The target was glutathione S-transferase GST-6.0 from Gammaproteobacteria.

Target sequence: MKLYYSSGACSLAPHIILAECGEKYTLEKVDLQNKKTESGKDFLLINMKGYVPALELNNKEILTEVGVILQYIAHQHPAAQLVAESNSFEHYKMLEWLSFISSEIHKNFGSLFAPQIPETYVEMIKAKINNRLKVLEQALEGKQYLFANRFTILDAYLFTVLRWAHHLKIPVENFAAVTDYFSRIKERPSVKQAMQEEGLIKP

Starting antibody Fv, with each chain numbered sequentially: VH: EVQLQQSGAELVKPGASVKLSCTASGFTSIASYAHWVKQRPEQGLEWIGRILAKSGEIKYDPKFQGKATITADTSSNSAYLQLSSLTSEDTAVYYCSREDIFSGREYWGQGTLVTVSA VL: DIQMTQSPSSLSASLGGKVTITCKASQDIHKYLAWYQHKPGKGPRLLIHYGSDSQPGIPSRFSGSGSGRDYSFSISNLEPEDIATYYCLQDKEGYTFGGGTKLEIK

This is the structural model for those sequences.
């Protein structure tokens, strides 16, 4: 499989899952400003939406969207227990969290990067993010992982977007359970491997 | 390779204005800050302000309110610092940096010397 | 406004030795503290961010620690290339550099 990525972007989530399950993969970096891959391809021909991640399968089919890619990779490696059995009630409870992370956490951070946004809108977005962090604080209290007491695709995604909170100076430190959780996931071997391969930490 | 190239040294008169530029090449992130930093002779570093390049959201240190104006042009991958009503206190080296919000990586320019002299 | 007190203002040490530089913030900055190396004629170089997180490509002999208001930066196994001025920066609320520490190696 080939993962199209940008260093530290939301593509880090499927990168972590690829490393966690021991999948064979290659990486291709994307210049998100110029919409070109490092091999010189027009990225819009790979993903017309112009975003990373994109996953090229061995048969050359392309999957896009973080949550879809995460589930696809996880279902190829059921022994890693990164996702619940398809169509089970537990699977739908994971999809609830996946949808929440995507629409309530990731999208709110993404809105801060929109061109020409008014300052009053920036303050509204930051207040929404703070409210969503309160929800995560309650959910993580007394837990090592977001779901099912094990590392899953949810943790790879949540970790990835929480990294941006630190860089954007969102006051995550006001949430002790979220802070402890983030520190714990950061030390996981698959997370370190993915971050090293993206040039985010030392080899 | 990411490289930041700053505009050349400036010799300017008191009361004038100057506009410094900083252009990134090889920078691929769509989510970045551009920062400006001042260093007077034999003094430490002072942060002037930063702009979130794409959104235009900006923050200044209070000491530079009214003195400095920071802008960005995403099409040329450039950031600018305009200094107004120049005095001898504005004689310094001015550094730009770009901070990639996704990666946390930071890149710095070589500095631009501004000399304010009658 | 968050004020940063960096100590010492200058330091002299031997090759292969270890030095420690401290910064104290006027209020809790929750590890939003970075360490920079600055050599004349070059731009500053970020070494450590978030109190202790090393930048890629930074030698392991550079380290940071601390929490709350009190932060430390250490260089072990000093090398001639470490001659520079070192700055802390708080970035919790605004951006404030410490006064700097000039390191010389004798």
């Amino acid at each position: 499989m080939k993962l199209y990525y940008s260093s530290g972007a939301c593509s880090l989530a499927p990168h972590i899952i690829l490393a966690e399950c021991g999948e064979k993969y290659t990486l291709e970096k994307v210049d998100l400003q110029n919409k070109k891959t490092e091999s010189g391809k027009d990225f819009l021909l790979i993903n017309m939406k112009g975003y990373v991640p994109a996953l090229e399968l061995n048969n050359k089919e392309i999957l896009t969207e973080v949550g879809v890619i995460l589930q696809y990779i996880a279902h190829q490696h059921p022994a890693a227990q990164l996702v619940a059995e398809s169509n089970s009630f537990e699977h739908y409870k994971m999809l609830e969290w996946l949808s929440f992370i995507s629409s309530e956490i990731h999208k709110n951070f993404g809105s801060l990067f929109a061109p020409q946004i008014p300052e009053t809108y920036v303050e509204m977005i930051k207040a929404k993010i703070n409210n969503r962090l309160k929800v995560l604080e309650q959910a993580l209290e007394g837990k090592q992982y977001l779901f099912a007491n094990r590392f899953t695709i949810l943790d790879a995604y949540l970790f990835t977007v929480l990294r941006w909170a630190h860089h954007l100076k969102i006051p995550v430190e006001n949430f002790a359970a979220v802070t402890d959780y983030f520190s714990r996931i950061k030390e996981r071997p698959s997370v370190k491997q993915a971050m090293q391969e993206e040039g985010l930490i030392k080899p | 390779e990411v490289q930041l190239q700053q505009s050349g040294a400036e010799l300017v008169k008191p009361g004038a204005s100057v506009k410094l530029s900083c252009t990134a090449s090889g920078f691929t992130s769509i989510a970045s800050y551009a920062h400006w930093v001042k260093q007077r002779p034999e003094q430490g570093l002072e942060w002037i302000g930063r702009i979130l390049a794409k959104s235009g959201e900006i923050k200044y240190d209070p000491k530079f309110q009214g003195k400095a104006t920071i802008t960005a042009d995403t099409s040329s991958n450039s950031a600018y610092l305009q200094l107004s009503s120049l005095t001898s206190e504005d004689t310094a080296v001015y550094y730009c940096s770009r901070e990639d919000i996704f990666s946390g990586r930071e890149y710095w320019g070589q500095g631009t010397l501004v000399t304010v002299s009658a | 406004d968050i004020q940063m007190t960096q100590s010492p203002s200058s330091l002299s040490a031997s090759l292969g030795g270890k030095v420690t530089i401290t910064c104290k913030a006027s209020q809790d900055i929750h590890k939003y503290l970075a360490w920079y190396q600055h050599k004349p004629g070059k731009g500053p170089r970020l070494l450590i961010h978030y109190g202790s997180d090393s930048q890629p490509g930074i030698p392991s002999r550079f380290s940071g620690s601390g929490s709350g208001r009190d932060y430390s930066f250490s260089i072990s196994n000093l090398e001639p290339e470490d001659i520079a001025t070192y700055y802390c920066l708080q970035d919790k609320e605004g951006y404030t550099f410490g006064g700097g520490t000039k390191l010389e190696i004798k």

Every structure and binding effect described here was predicted by computation, not measured.

The first design combined light-chain H30Y and D53E, and the predicted effect on binding was favorable. In CDR-L1, Tyr30 lay against the target's Glu173, as histidine had. In CDR-L2, Glu53 kept the salt bridge that aspartate had made with the target's Lys186. A larger ring and a longer acidic side chain may have fitted the same partners more comfortably, but their contributions could not be separated. Both substitutions entered the working design.

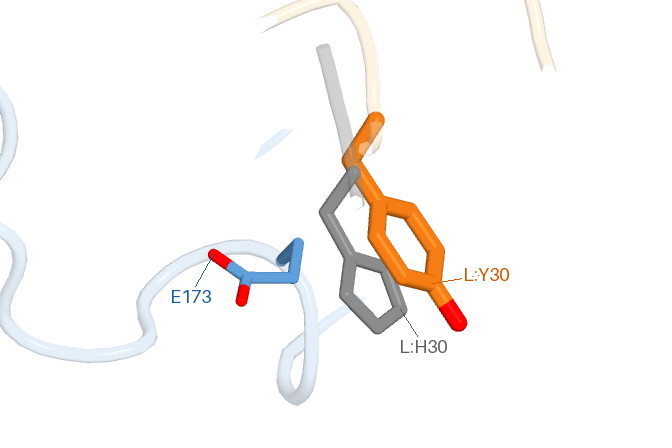
Light-chain H30Y beside the target's Glu173, with the old side chain in gray, the new one in orange and target residues in blue. Dashes in these pictures mark polar contacts in a single prediction; a bond that most other predictions lack is treated as absent in the text.

The heavy-chain K54E variant was predicted to gain affinity. Lys54, in CDR-H2, had only grazed the target from Phe113 to Gln116, whereas Glu54 rested against Phe113 and brought heavy-chain Ser55 onto the same ring. Heavy-chain Arg50 no longer sat near the like charge of the target's Lys126, although heavy-chain Glu57 lost contact with Val122. Closer packing and less repulsion probably explained the gain, and K54E was carried forward.

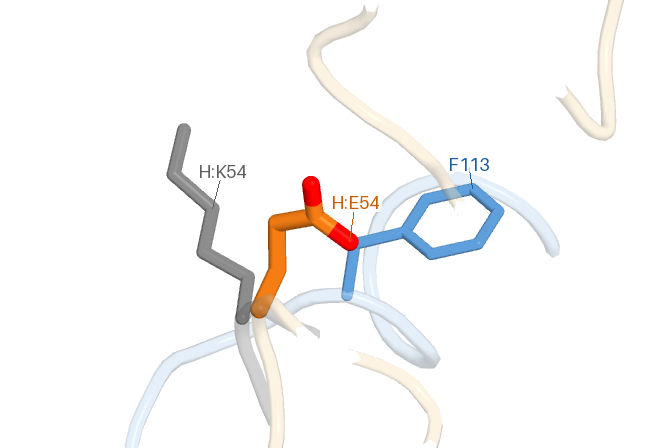
Heavy-chain K54E and the target's Phe113.

By the model's reckoning, heavy-chain S29D with E57Q gave a weaker binder than the working design. In CDR-H1, Ser29 had made a backbone hydrogen bond to the target's Gln33; Asp29 lost it, and heavy-chain Phe27 and Asn77 lost their bonds to Gln33 too. In CDR-H2, Gln57 bonded to the backbone of the target's Ile117 and met Glu119 and Val122. Removing the charge relieved an unfavorable approach to the target's Glu123 but sacrificed a salt bridge with Lys126. The losses apparently outweighed the gains, and neither substitution was kept.

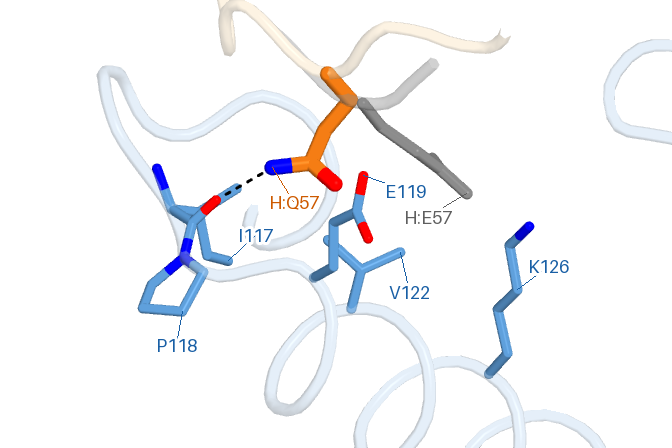
Heavy-chain E57Q with the target's Ile117, Glu119, Val122 and Lys126.

Together, heavy-chain F102L and light-chain P56E decreased the binder's computed affinity. Phe102, in CDR-H3, had nestled among the target's Gly8, Ala9, Phe113 and Trp164, a site well suited to a broad nonpolar ring. Leucine retained the backbone hydrogen bond to the target's Arg163 but no longer packed against Gly8 or Phe113. In CDR-L2, Glu56 exchanged proline's contact with the target's Ile201 for one with Lys202. Either substitution could have contributed, and both were dropped.

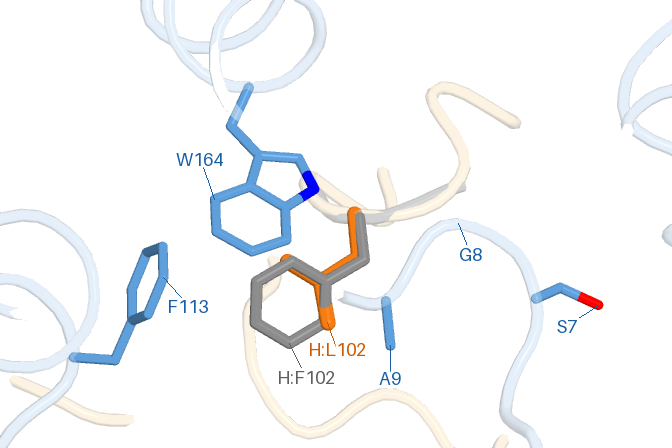
Heavy-chain F102L among the target's Gly8, Ala9, Phe113 and Trp164.

With heavy-chain F102S and light-chain D91G, the modelled binder held the target far less firmly. No reliable pose emerged, so the new contacts were unknown. Serine removed the ring from the nonpolar site, while glycine removed the CDR-L3 carboxylate that had paired with the target's Lys169. The combined loss plausibly left the binder poorly anchored, and the working design stood.

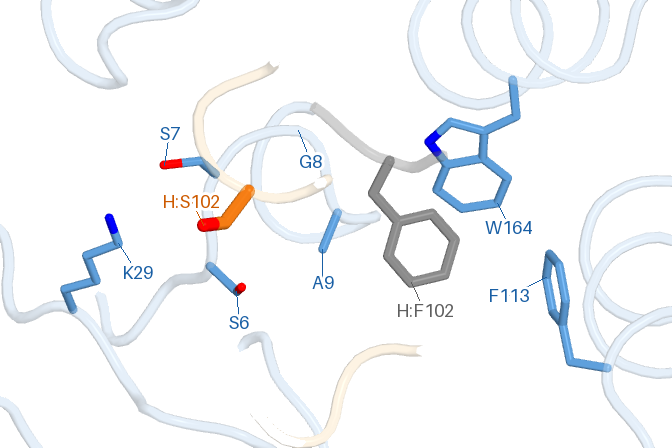
Heavy-chain F102S laid onto the earlier pose, near the target's Gly8, Ala9, Phe113 and Trp164.

Heavy-chain F102V with light-chain K92Y was strongly unfavorable in the prediction. The short valine still reached the target's Gly8 and Ala9 but neither Phe113 nor Trp164, and its backbone bond moved from Arg163 to His167. In CDR-L3, uncharged Tyr92 gave up lysine's salt bridge with the target's Glu173 and only brushed Lys169. Packing and charge pairing thus suffered at once, and the design was set aside.

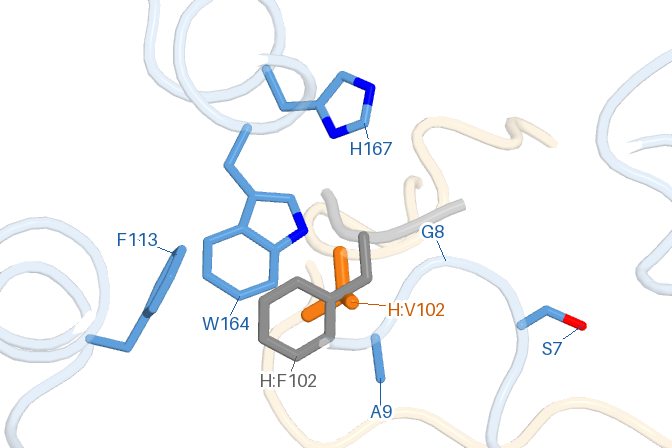
Heavy-chain F102V with the target's Gly8, Ala9, Phe113, Trp164 and His167.

The variant carrying heavy-chain F27L and G104E was expected to gain affinity. Gly104, in CDR-H3, had scarcely reached the target's His167. Glutamate packed against that histidine, hydrogen-bonded to it and formed a salt bridge with the target's Arg163. Heavy-chain Tyr33 and Glu99 also gained bonds to His167, although heavy-chain Ile101 lost its own. In CDR-H1, Leu27 lacked the backbone bond that Phe27 had made to the target's Gln33. The new polar network was the likelier source of the gain, but neither substitution was tested alone. Both joined the working design.

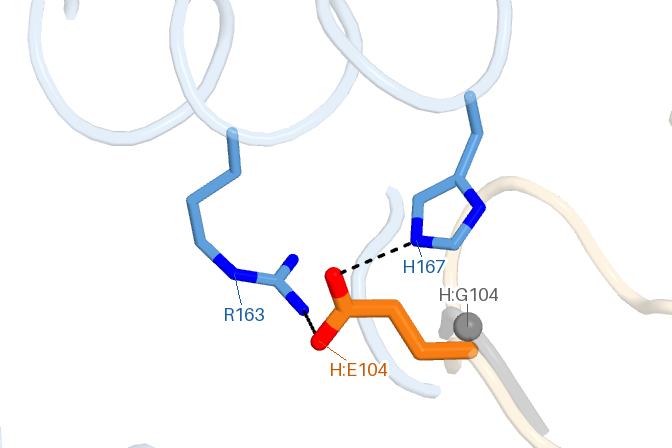
Heavy-chain G104E with the target's Arg163 and His167.

The model rated the light-chain K92P variant a weaker binder than the working design. Lys92 had lain against the target's Glu173 and paired with its charge; proline did neither. Light-chain Tyr32 also lost its hold on Glu173, and light-chain Tyr50 its packing against the target's His166. Lysine therefore seemed to help seat this part of the light chain, though proline's rigid backbone may have added to the cost. Lys92 was retained.

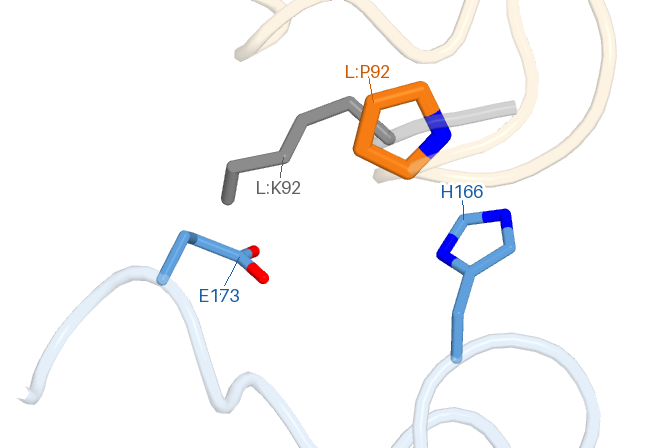
Light-chain K92P with the target's His166 and Glu173.

On its own, heavy-chain F102I decreased the predicted affinity. Isoleucine touched the same target residues as phenylalanine, namely Gly8, Ala9, Phe113 and Trp164, and kept the backbone bond to Arg163. The contacts alone thus did not explain the loss. A flat aromatic ring probably fitted the site better than a smaller, branched side chain, an inference consistent with the leucine, serine and valine designs. Phe102 stayed.

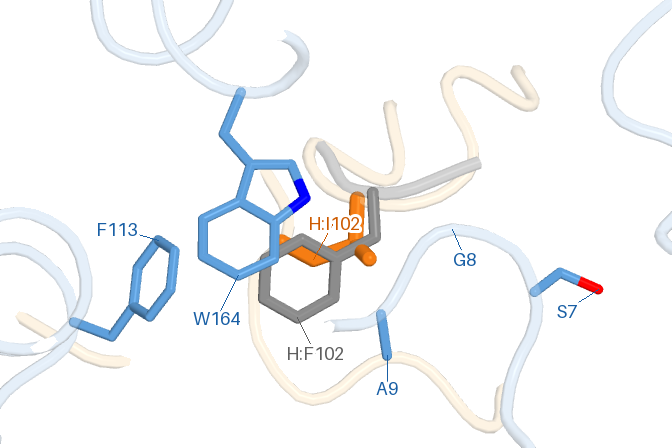
Heavy-chain F102I among the target's Gly8, Ala9, Phe113 and Trp164.

With heavy-chain S103L and E104S, the binder's computed grip on the target was much weaker. Ser103, in CDR-H3, had fitted against the target's Ser7, whereas the bulkier leucine only skimmed Ser7 and the stretch from Glu198 to Leu200. Ser104 still hydrogen-bonded to the target's His167 but could not form the salt bridge with Arg163. Light-chain Tyr50 and Pro56 lost contacts as well, suggesting that the disturbance spread beyond the loop. Both substitutions were rejected.

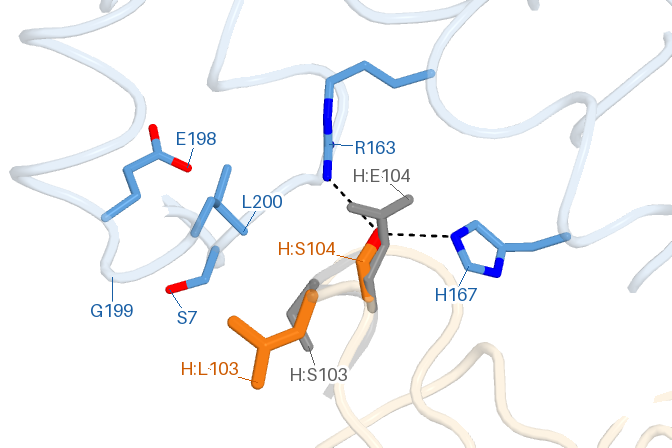
Heavy-chain E104S and S103L with the target's Ser7, Arg163, His167 and Glu198 to Leu200.

Pairing heavy-chain A31L with I101N had a strongly unfavorable predicted effect. Ala31, in CDR-H1, had touched the target's Phe113, and Ile101, in CDR-H3, had rested against Phe113, His167 and Leu168. The variant could not be placed on the target with confidence. Leucine may have crowded a tight space, or polar asparagine may have suited the largely nonpolar surface poorly. The working design was unchanged.

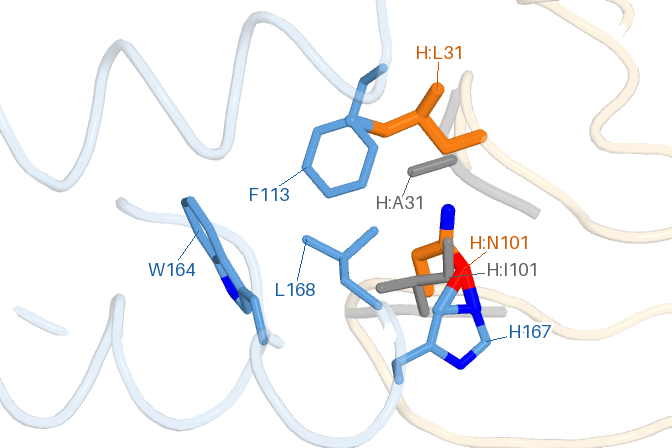
Heavy-chain I101N and A31L with the target's Phe113, Trp164, His167 and Leu168.

The light-chain Y30T variant was predicted to lose affinity. Threonine still touched the target's Glu173, but with less surface to offer than tyrosine. Farther away, light-chain Tyr50 and Asp91 lost hydrogen bonds to the target's His167 and His166, respectively, and heavy-chain Tyr33 no longer packed against His167. The large ring may have helped position the binder over both histidines, and Tyr30 was kept.

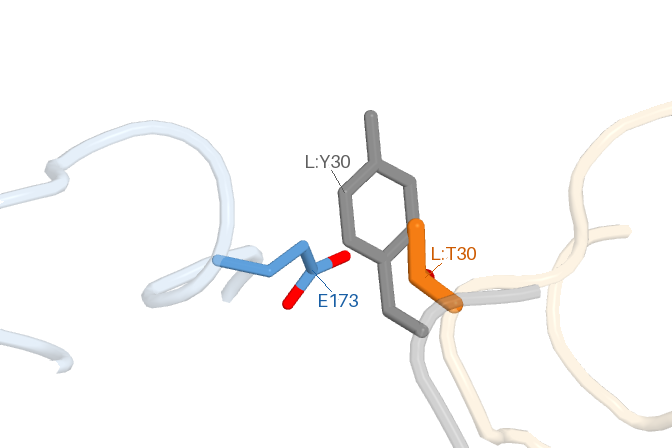
Light-chain Y30T beside the target's Glu173.

By the model's estimate, the heavy-chain S29T variant bound about as well as the working design. Threonine preserved the backbone hydrogen bond to the target's Gln33, and heavy-chain Thr28 added backbone bonds to Leu32 and Gln33 without a clear benefit. The position seemed to tolerate a similar small, neutral side chain. The working design retained serine.

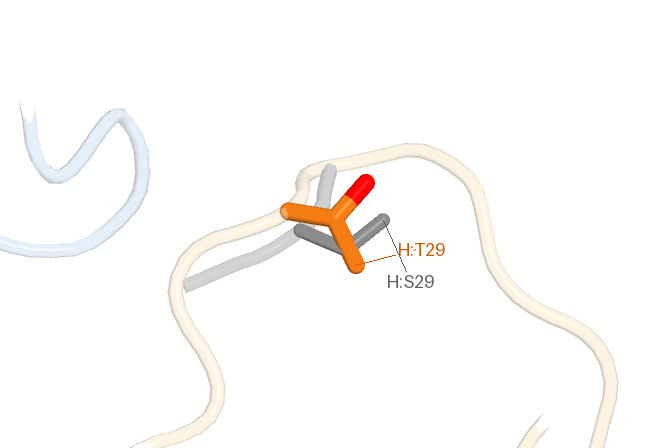
Close-up of heavy-chain S29T, with no target residue near enough to be drawn.

Combining heavy-chain F102L with E104G lowered the modelled affinity. Leu102 again fell short of the target's Gly8 and Phe113. Restoring glycine removed the salt bridge with the target's Arg163, along with the bonds from heavy-chain Tyr33, Glu99 and Glu104 to His167. New backbone bonds from heavy-chain Ile101 and Ser103 apparently did not make up the difference, and the design was discarded.

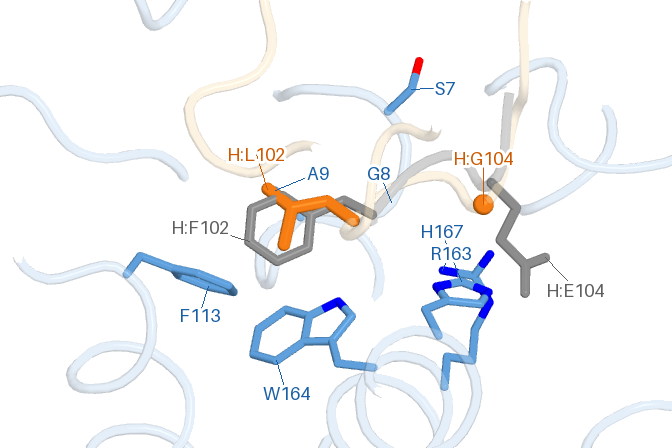
Heavy-chain F102L and E104G with the target's Gly8, Ala9, Phe113, Arg163, Trp164 and His167.

With heavy-chain L27K and light-chain Y30P, the binder was predicted to hold the target less firmly. Leu27 had made little contact, while lysine reached the target's Asp31. However, heavy-chain Thr28 traded its Asp31 contact for a bond to the target's Gln33, and heavy-chain Ser29 lost its bond to Gln33. Pro30 still met the target's Glu173 but, like threonine, lacked tyrosine's broad surface. The loss could not be assigned to one substitution, and neither was adopted.

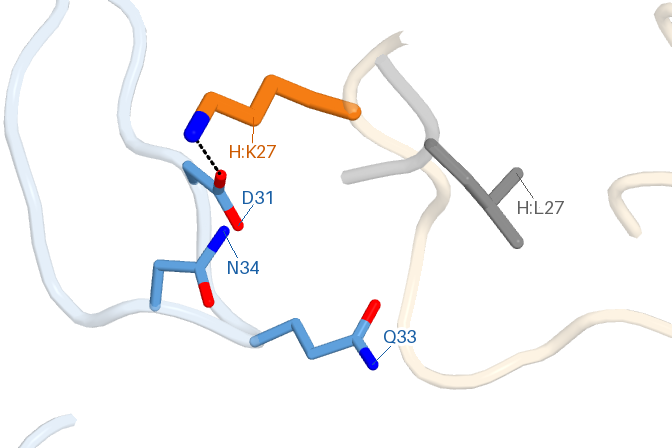
Heavy-chain L27K with the target's Asp31, Gln33 and Asn34.

For heavy-chain E99T with light-chain Y32A, the computed effect was strongly unfavorable. Glu99, in CDR-H3, had hydrogen-bonded to the target's His167. Tyr32, in CDR-L1, had lain against the target's His166 and Glu173 and bonded to the latter. The binder now adopted a different pose, with Ala32 against the target's Pro118 and Thr99 only just reaching Met124. The shorter side chains presumably could not sustain the original orientation, and they were not kept.

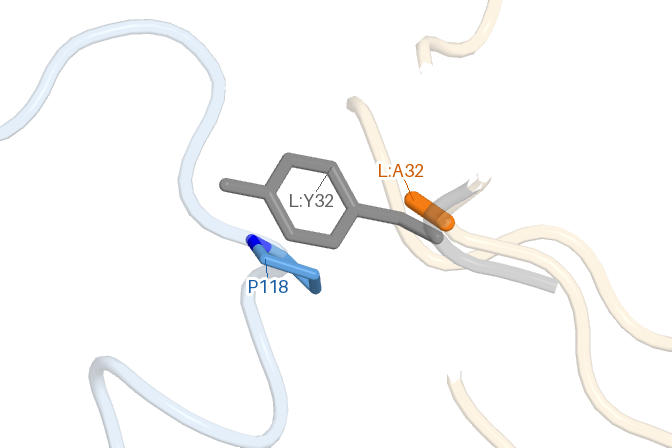
Light-chain Y32A and the target's Pro118, with the earlier binder laid onto the new pose.

The heavy-chain F102L and E104Y variant was expected to lose much of its affinity. Leu102 again missed the target's Phe113. Tyr104 packed against the target's Arg163 and His167 and bonded to the Arg163 backbone, but offered no salt bridge, and light-chain Tyr50 and Asp91 lost their bonds to the target's histidines. The decline was larger than with Leu102 and Gly104, suggesting that uncharged bulk at position 104 was worse than no side chain. The working design again stood.

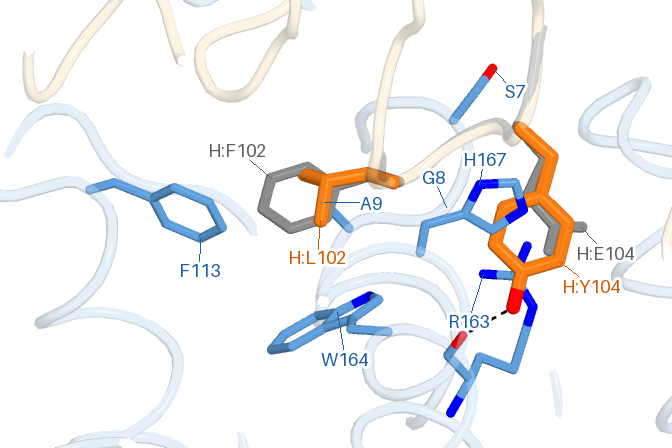
Heavy-chain F102L and E104Y with the target's Gly8, Ala9, Phe113, Arg163, Trp164 and His167.

The best design overall carried heavy-chain F27L, K54E and G104E with light-chain H30Y and D53E. It was predicted to bind far better than the starting antibody, and its interface was modelled with confidence.

Final sequences: VH: EVQLQQSGAELVKPGASVKLSCTASGLTSIASYAHWVKQRPEQGLEWIGRILAESGEIKYDPKFQGKATITADTSSNSAYLQLSSLTSEDTAVYYCSREDIFSEREYWGQGTLVTVSA VL: DIQMTQSPSSLSASLGGKVTITCKASQDIYKYLAWYQHKPGKGPRLLIHYGSESQPGIPSRFSGSGSGRDYSFSISNLEPEDIATYYCLQDKEGYTFGGGTKLEIK

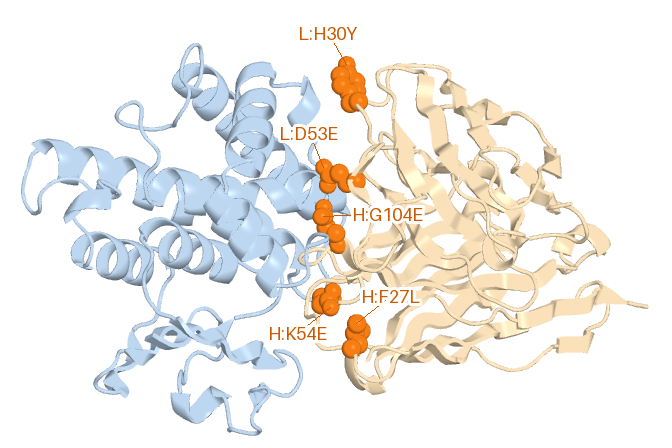
The whole final complex, with the target in pale blue, the binder in pale orange and the side chains that differ from the start as orange spheres.

The predictions favored a binder that combined nonpolar packing with well-placed charges. In the heavy chain, they favored aromatic Phe102 among the target's Gly8, Ala9, Phe113 and Trp164, with nonpolar Ile101 and small Ala31 and Ser103 nearby. Acidic Glu104 complemented the target's Arg163 and shared His167 with heavy-chain Tyr33 and Glu99. Glutamate was preferred to lysine at heavy-chain position 54, and either serine or threonine served at position 29.

In the light chain, the predictions favored Tyr30 and Tyr32 against the target's Glu173, together with three charge pairs: Lys92 with the target's Glu173, Asp91 with its Lys169 and Glu53 with its Lys186. They argued against shrinking the contacting aromatic residues, breaking these salt bridges, or placing uncharged bulk at heavy-chain positions 103 and 104. The clearest evidence concerned heavy-chain positions 29, 54 and 102 and light-chain positions 30 and 92, where substitutions were tested singly; the other preferences were inferred from paired substitutions and modelled contacts.